What is the target? It is 5-formyltetrahydrofolate cyclo-ligase from Bacillota, an enzyme of folate metabolism, and the chain shown may be only one domain of it.

Target sequence: MSIKNEFRKKYKQARKNISEKRSKDKLINEFLCNMECYKSCDMVLFYAALDDEVNLDLSIKASLDYGKKVALPVCIDNNGKMQYYYIRSLDDVKIGAFGVREPDVNFCSLVDDYTDAICIVPAIAFDKSGYRLGYGKGYYDRFLCNFNGISIGISYDECITQKLCVDSFDISVDYIVTQSGVFSTAQGGKNG

Where does the binder sit, and what is it? The site centers on the target's F98, an exposed aromatic residue flanked by the strand residues I95, G96, A97 and V100. Around it lie lysines (K9, K12, K137), acids (D51, E53, E102) and tyrosines (Y135, Y139). The binder is a 64-residue helical miniprotein.

Starting binder: MRHSGDIFARLRAESPEQYEQLVEAIEDGDYDEFKRLFAEAAEEHGFDASEMERAYDSYQARLN

Modelled complex:
Amino acid sequence: MSIKNEFRKKYKQARKNISEKRSKDKLINEFLCNMECYKSCDMVLFYAALDDEVNLDLSIKASLDYGKKVALPVCIDNNGKMQYYYIRSLDDVKIGAFGVREPDVNFCSLVDDYTDAICIVPAIAFDKSGYRLGYGKGYYDRFLCNFNGISIGISYDECITQKLCVDSFDISVDYIVTQSGVFSTAQGGKNG
Amino acid sequence: MRHSGDIFARLRAESPEQYEQLVEAIEDGDYDEFKRLFAEAAEEHGFDASEMERAYDSYQARLN
Repeated sequence: MSIKNEFRKKYKQARKNISEKRSKDKLINEFLCNMECYKSCDMVLFYAALDDEVNLDLSIKASLDYGKKVALPVCIDNNGKMQYYYIRSLDDVKIGAFGVREPDVNFCSLVDDYTDAICIVPAIAFDKSGYRLGYGKGYYDRFLCNFNGISIGISYDECITQKLCVDSFDISVDYIVTQSGVFSTAQGGKNG
Repeated sequence: MRHSGDIFARLRAESPEQYEQLVEAIEDGDYDEFKRLFAEAAEEHGFDASEMERAYDSYQARLN
């Protein structure tokens, strides 16, 4: 069993056992929606949470109410590619296999311009440098490689580690938000 | 057969251990084990195995 698999099992268990999930999720949504990059952006690329992920439905609804464009990802092939589709409400999503919520691509429009967007990124765990623990296909690494906006990792404090094994193709997020607040991972944007 | 979305919900309700084994195989990144378990569940419960690869990839993508 690889070291990455041991970490995946550890942090999946930690996430399943999260105490006070509702209050932690509420705090995370509040911290996210109070970030200046969120307030100023025209579009937010969210994820639709699984049962044991930080639930961002409050932020999704708020973003739509504020008149921002909101989009959710769809996995489109076996090679780690995903595309974002606009939603007008959470009613535009369908629940598929294993609780995955995705927009209905026959009904929702593809996002083809990410100008002024921020990207909200889930993971099993993050390290303090903003790298993610994933499952090896690198869906977010591939997307973020060509994404020019700000990326924000969402996690519980319990799923933050000191350092992950990082490959040359791995892309870090710019910020991490937990129930304790907002943390910059980039040196240039944080003075002391 | 049942509607596509209902198949996974039904599997979770009727055979929770089998459902958890499938989830565990995805989380482990063990596609060969997932294929074996998925084929067994599809045969046992009479559902279409055609969504196997998409189900694997879409869940795994969420866990990046």

How does it hold on at the start? The binder's F8, Y19, L22, V23, I26, F34, A55 and Y59 all pack against the target's F98. Around them, the binder's R12 pairs with D51, E27 with K12, R54 with E102, and R62 with E53.

How far can this be trusted? Structures and outcomes alike are computed; no experiment stands behind them.

### Trial 1: F8M, L22Q, Y56R

Estimate whether F8M, L22Q and Y56R together improve, impair or maintain binding.

They likely impair it, so the starting design stays the running best. F8 packs on the target's A97 and F98, and L22 on F98, while Y56 has no steady contact. The model gives no dependable placement for the new side chains. One plausible reason is that Q22 puts a polar group where a greasy one met F98, but the three substitutions cannot be separated.

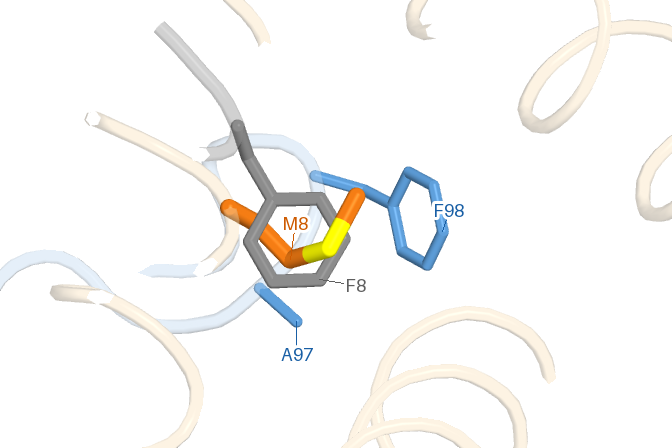
F8M in close-up, with the old side chain gray, the new one orange, and the target's A97 and F98 blue. Each close-up shows one of several predicted models, with close polar atoms joined by dashes; some don't hold up in repeat predictions, and the text doesn't count them.

### Trial 2: D28E, Y59F

Would the D28E, Y59F variant bind the target less well than the running best?

No, about as well is the prediction, and the running best is unchanged. F59 keeps the packing of Y59 on the target's L50, F98 and V100. The aromatic ring therefore seems to matter more here than the hydroxyl. D28 only grazes the target's K9, and E28 makes no steady contact.

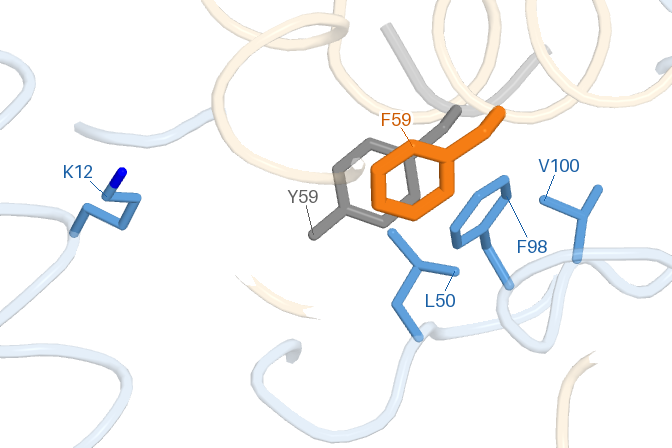
Y59F in close-up, with the target's L50, F98 and V100.

### Trial 3: R12K, N64S

Could R12K with N64S weaken the interaction with the target?

Unlikely; the pair is predicted to strengthen it, and both substitutions are carried forward. K12 keeps the salt bridge that R12 makes with the target's D51, as its positive charge allows. At the chain's end, N64 brushes several target residues, whereas S64 packs on Y139. The smaller side chain may settle better there, though the pair is not split.

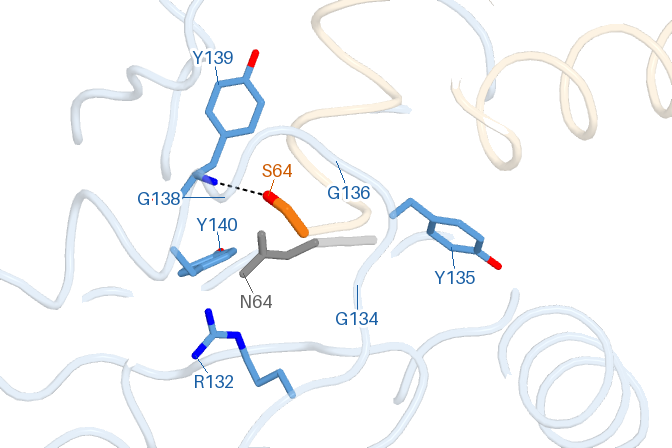
N64S in close-up, with target residues including G138, Y139 and Y140.

### Trial 4: L22K, E53L, Y59R

Estimate whether L22K, E53L and Y59R together improve, impair or maintain binding.

They likely impair it, and by a large margin; the running best stays. L22 and Y59 both pack on the target's F98, and the binder's E53 lightly touches N78. No reliable pose emerges for the replacements. Two positive charges in a greasy patch probably fit poorly, although E53L may contribute too.

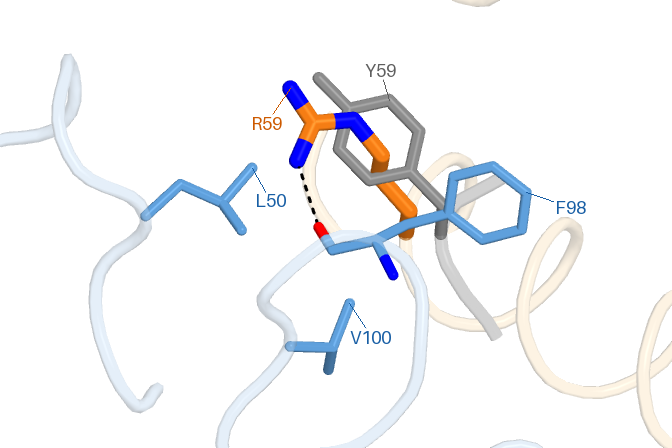
Y59R in close-up, with the target's L50, F98 and V100.

### Trial 5: R2E, G29Q, Q60L

Would the R2E, G29Q, Q60L variant bind the target less well than the running best?

No, it is predicted to bind better, and all three substitutions are carried forward. G29 has no steady contact, while the side chain of Q29 hydrogen-bonds to the backbone of the target's Y135. Q60 only skims K137 and Y139; L60 packs on Y135 and K137, as a greasy side chain can against a ring. Residue 2 touches nothing steadily in either form. Which substitution helps most is unresolved.

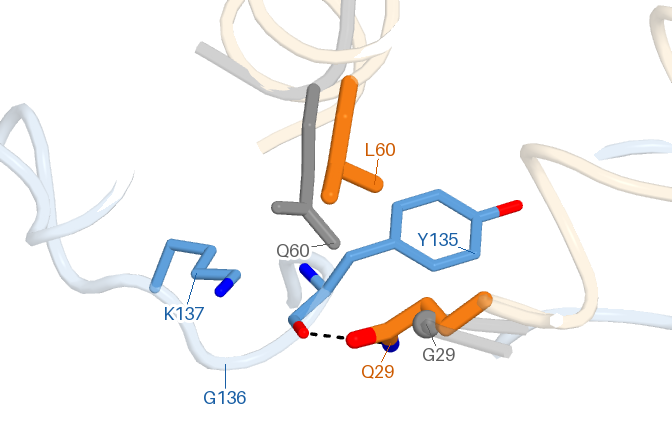
Q60L and G29Q in close-up, with the target's Y135, G136 and K137.

### Trial 6: S4T

Could S4T weaken the interaction with the target?

Unlikely; it should strengthen it, by prediction, and T4 joins the running best. S4 lightly touches the target's I95, G96 and A97, while T4 packs firmly on G96 and A97. The extra methyl group likely supplies that contact. The binder's R54 also gains a side-chain hydrogen bond to the backbone of C75.

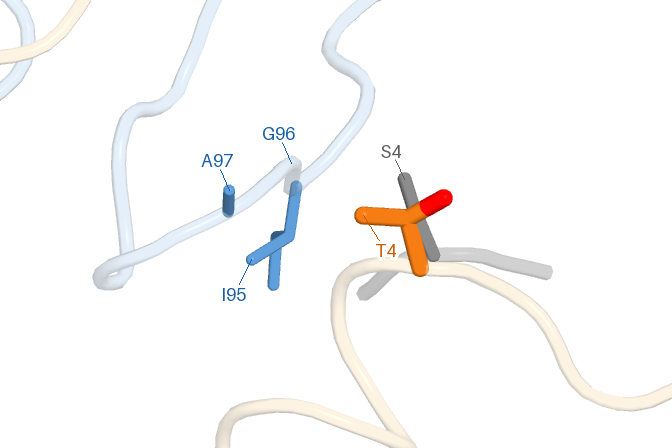
S4T in close-up, with the target's I95, G96 and A97.

### Trial 7: T4H, E27I

Estimate whether T4H and E27I together improve, impair or maintain binding.

They likely impair it, severely, so the running best stays. E27 forms a salt bridge with the target's K12 and packs on Y135. I27 still packs on K9, K12 and Y135, but has no charge to offer the lysines, a likely part of the loss. H4 keeps A97 but drops G96, and R54 loses its bond to C75. The two substitutions' shares remain unknown.

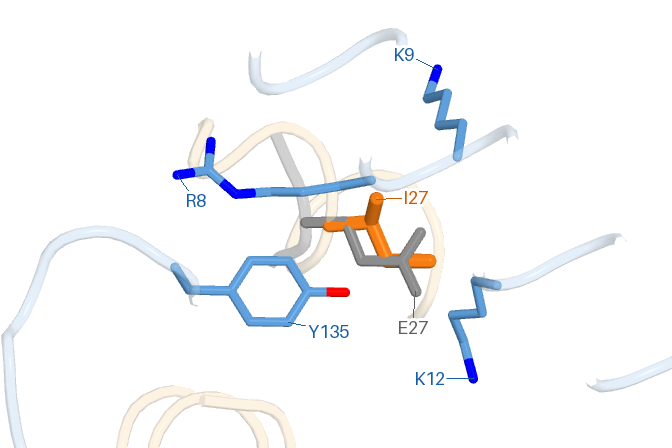
E27I in close-up, with the target's K9, K12 and Y135.

### Trial 8: G5M, V23I

Would the G5M, V23I variant bind the target less well than the running best?

Yes, less well is the prediction, and neither substitution is kept. G5 shares a backbone-to-backbone hydrogen bond with the target's I95; M5 packs on I95 instead. The bulkier side chain may disturb that close backbone pairing. I23 packs on F98 just as V23 does, so its contacts give no sign of harm.

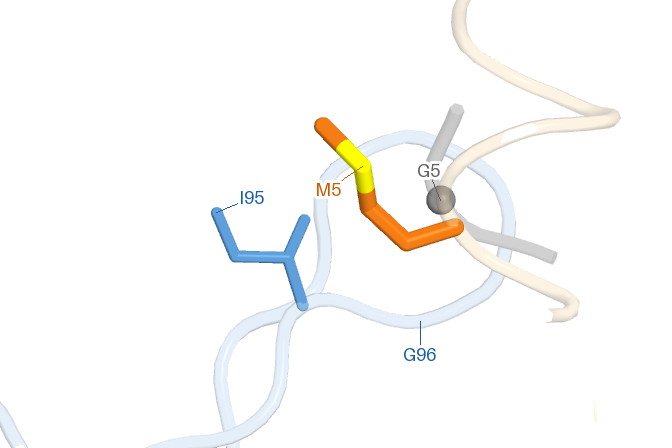
G5M in close-up, with the target's I95 and G96.

### Trial 9: A9E, Q29G, A55I

Could A9E, Q29G and A55I together weaken the interaction with the target?

Yes, they likely weaken it greatly, and the running best holds. Q29G removes the side-chain hydrogen bond to the backbone of the target's Y135. I55 packs on A97 as well as F98, but the binder's E20 loses its salt bridge with K16, and R54 its bond to C75. The larger I55 may shift the helix, though no single substitution can be blamed.

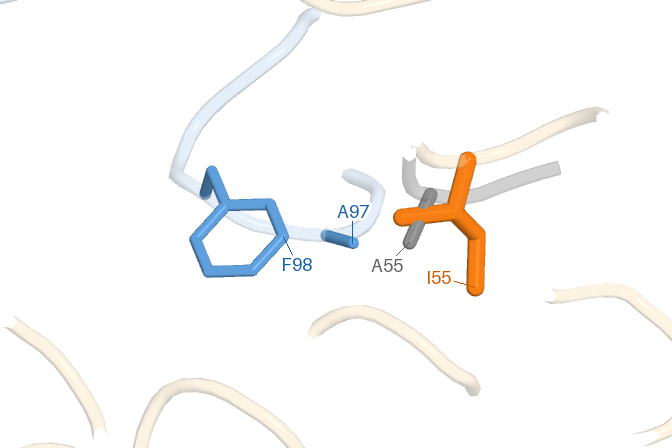
A55I in close-up, with the target's A97 and F98.

### Trial 10: S58A

Estimate whether S58A improves, impairs or maintains binding.

It likely maintains binding, and the running best is unchanged. S58 and A58 make the same faint touches on the target's C75, V100 and E102. The serine's hydroxyl seems to contribute little here.

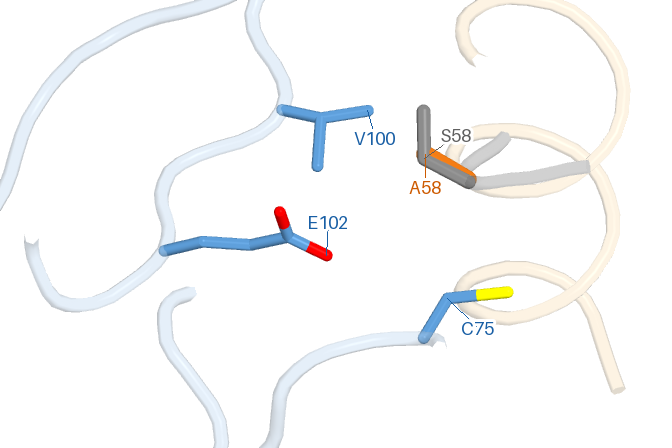
S58A in close-up, with the target's C75, V100 and E102.

### Trial 11: F34N, A55L, L60S

Would the F34N, A55L, L60S variant bind the target less well than the running best?

Yes, far less well is the prediction, so nothing carries over. F34 and A55 pack on the target's F98, and L60 on Y135 and K137. The model cannot place their replacements with confidence. Polar N34 and S60 likely give up greasy contact, but the larger L55 arrives with them.

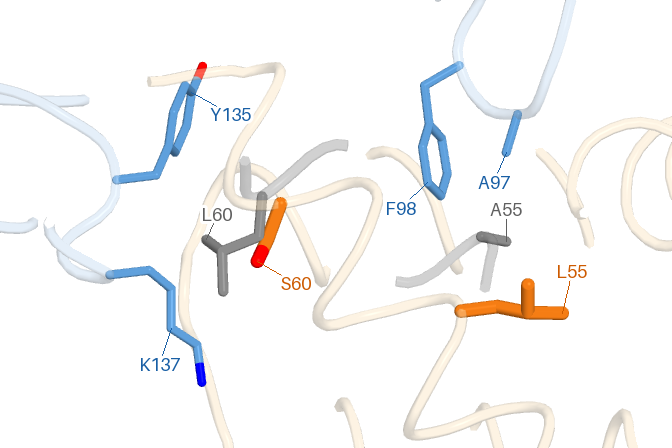
L60S and A55L in close-up, with the target's A97, F98, Y135 and K137.

### Trial 12: S58R, L60R, A61G

Could S58R, L60R and A61G together weaken the interaction with the target?

Yes, they likely weaken it greatly, and the running best stays. R58 gains a salt bridge with the target's E102, but R54 loses its own there, along with its bond to C75. R60 brings a positive charge close to K137, a likely source of repulsion. G61 only grazes C75 and Y139, where A61 packs. The three effects are not separated.

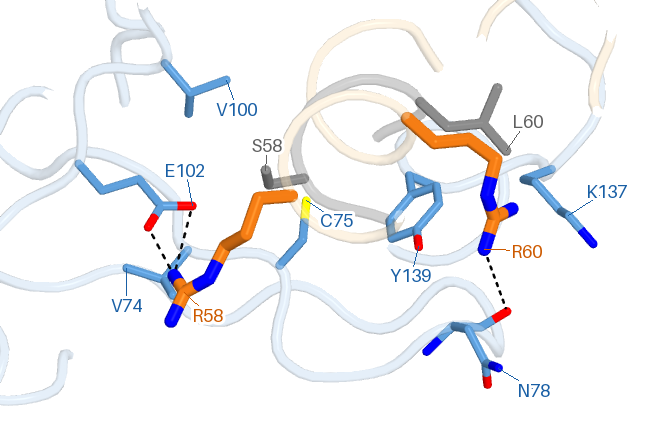
S58R and L60R in close-up, with target residues including C75, E102 and K137.

### Trial 13: H3N, S15E, V23I

Estimate whether H3N, S15E and V23I together improve, impair or maintain binding.

They likely improve it, and all three are carried forward. Yet I23 packs on the target's F98 as V23 does, and positions 3 and 15 make no steady contact before or after. The contacts do not explain the gain.

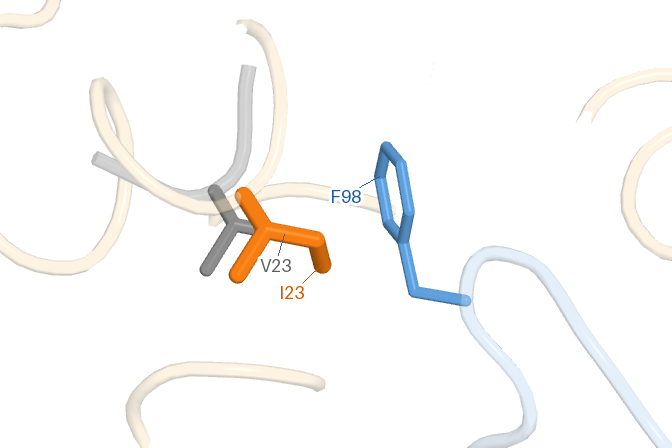
V23I in close-up, with the target's F98.

### Trial 14: F8L, L22F, I23F

Would the F8L, L22F, I23F variant bind the target less well than the running best?

Yes, far less well is the prediction, and the running best holds. All three original side chains pack on the target's F98, and F8 also on A97. The replacements are greasy too, but none gets a trustworthy pose. Altered size and shape may upset the packing, though the trio hides which change matters.

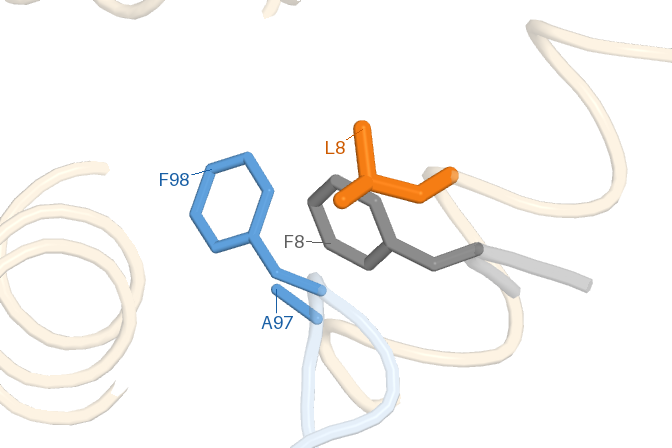
F8L in close-up, with the target's A97 and F98.

### Trial 15: L22I, F34P, Y59W

Could L22I, F34P and Y59W together weaken the interaction with the target?

Yes, they likely weaken it greatly, and none is kept. L22, F34 and Y59 all pack on the target's F98, and the new side chains have no dependable placement. Proline commonly disrupts helices, so F34P is a plausible contributor, but the trial does not isolate it.

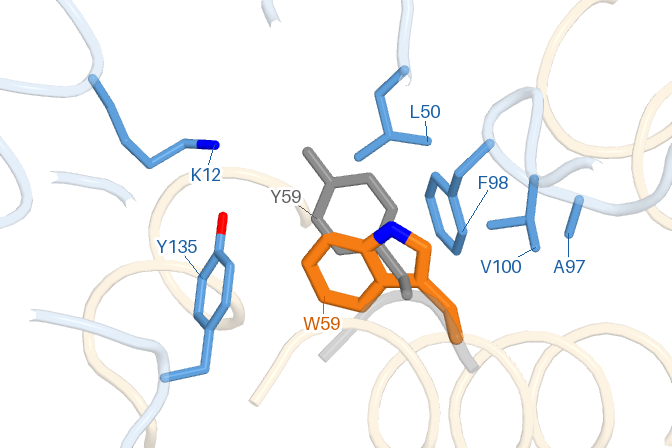
Y59W in close-up, with target residues including L50, F98 and V100.

### The overall best

Which design comes out ahead? It is the one from trial 13, predicted to be far better than the start.

Final binder: MENTGDIFARLKAEEPEQYEQLIEAIEDQDYDEFKRLFAEAAEEHGFDASEMERAYDSYLARLS

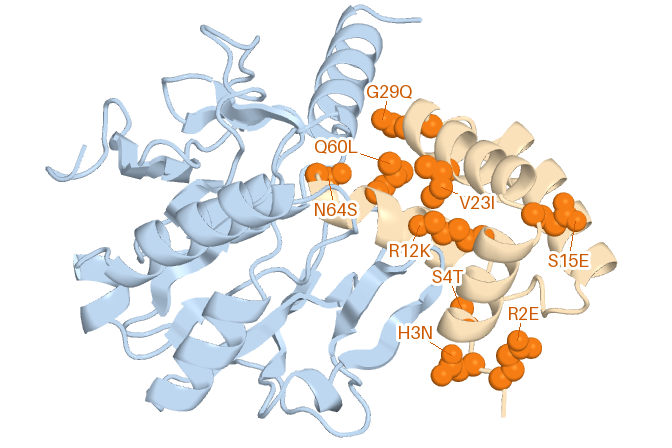
The whole final complex, with the target pale blue, the binder pale orange, and side chains that differ from the start as orange spheres.

### What this target wants

What carries the interface? The predictions favor a greasy cluster around the target's F98: F8, Y19, L22, I23, I26, F34, A55 and Y59. Position 59 tolerates Y or F. Polar, charged or reshaped side chains in this cluster accompany losses, though always in combinations.

Where does charge belong? The predictions favor a positive residue at 12 facing D51, E27 facing K12, R54 facing E102, and R62 facing E53. Position 60 favors leucine beside Y135 and K137; serine or arginine there appears only in losing combinations.

What about the edges? T4 suits G96 and A97, G5 preserves the backbone pairing with I95, and Q29 reaches the backbone of Y135. S64 packs near Y139, while position 58 accepts serine or alanine equally.

What is best avoided? The predictions disfavor losing the negative charge at 27, adding positive charge near K137, and putting bulk at 5 or 55, with the last two lessons less certain because other substitutions came along.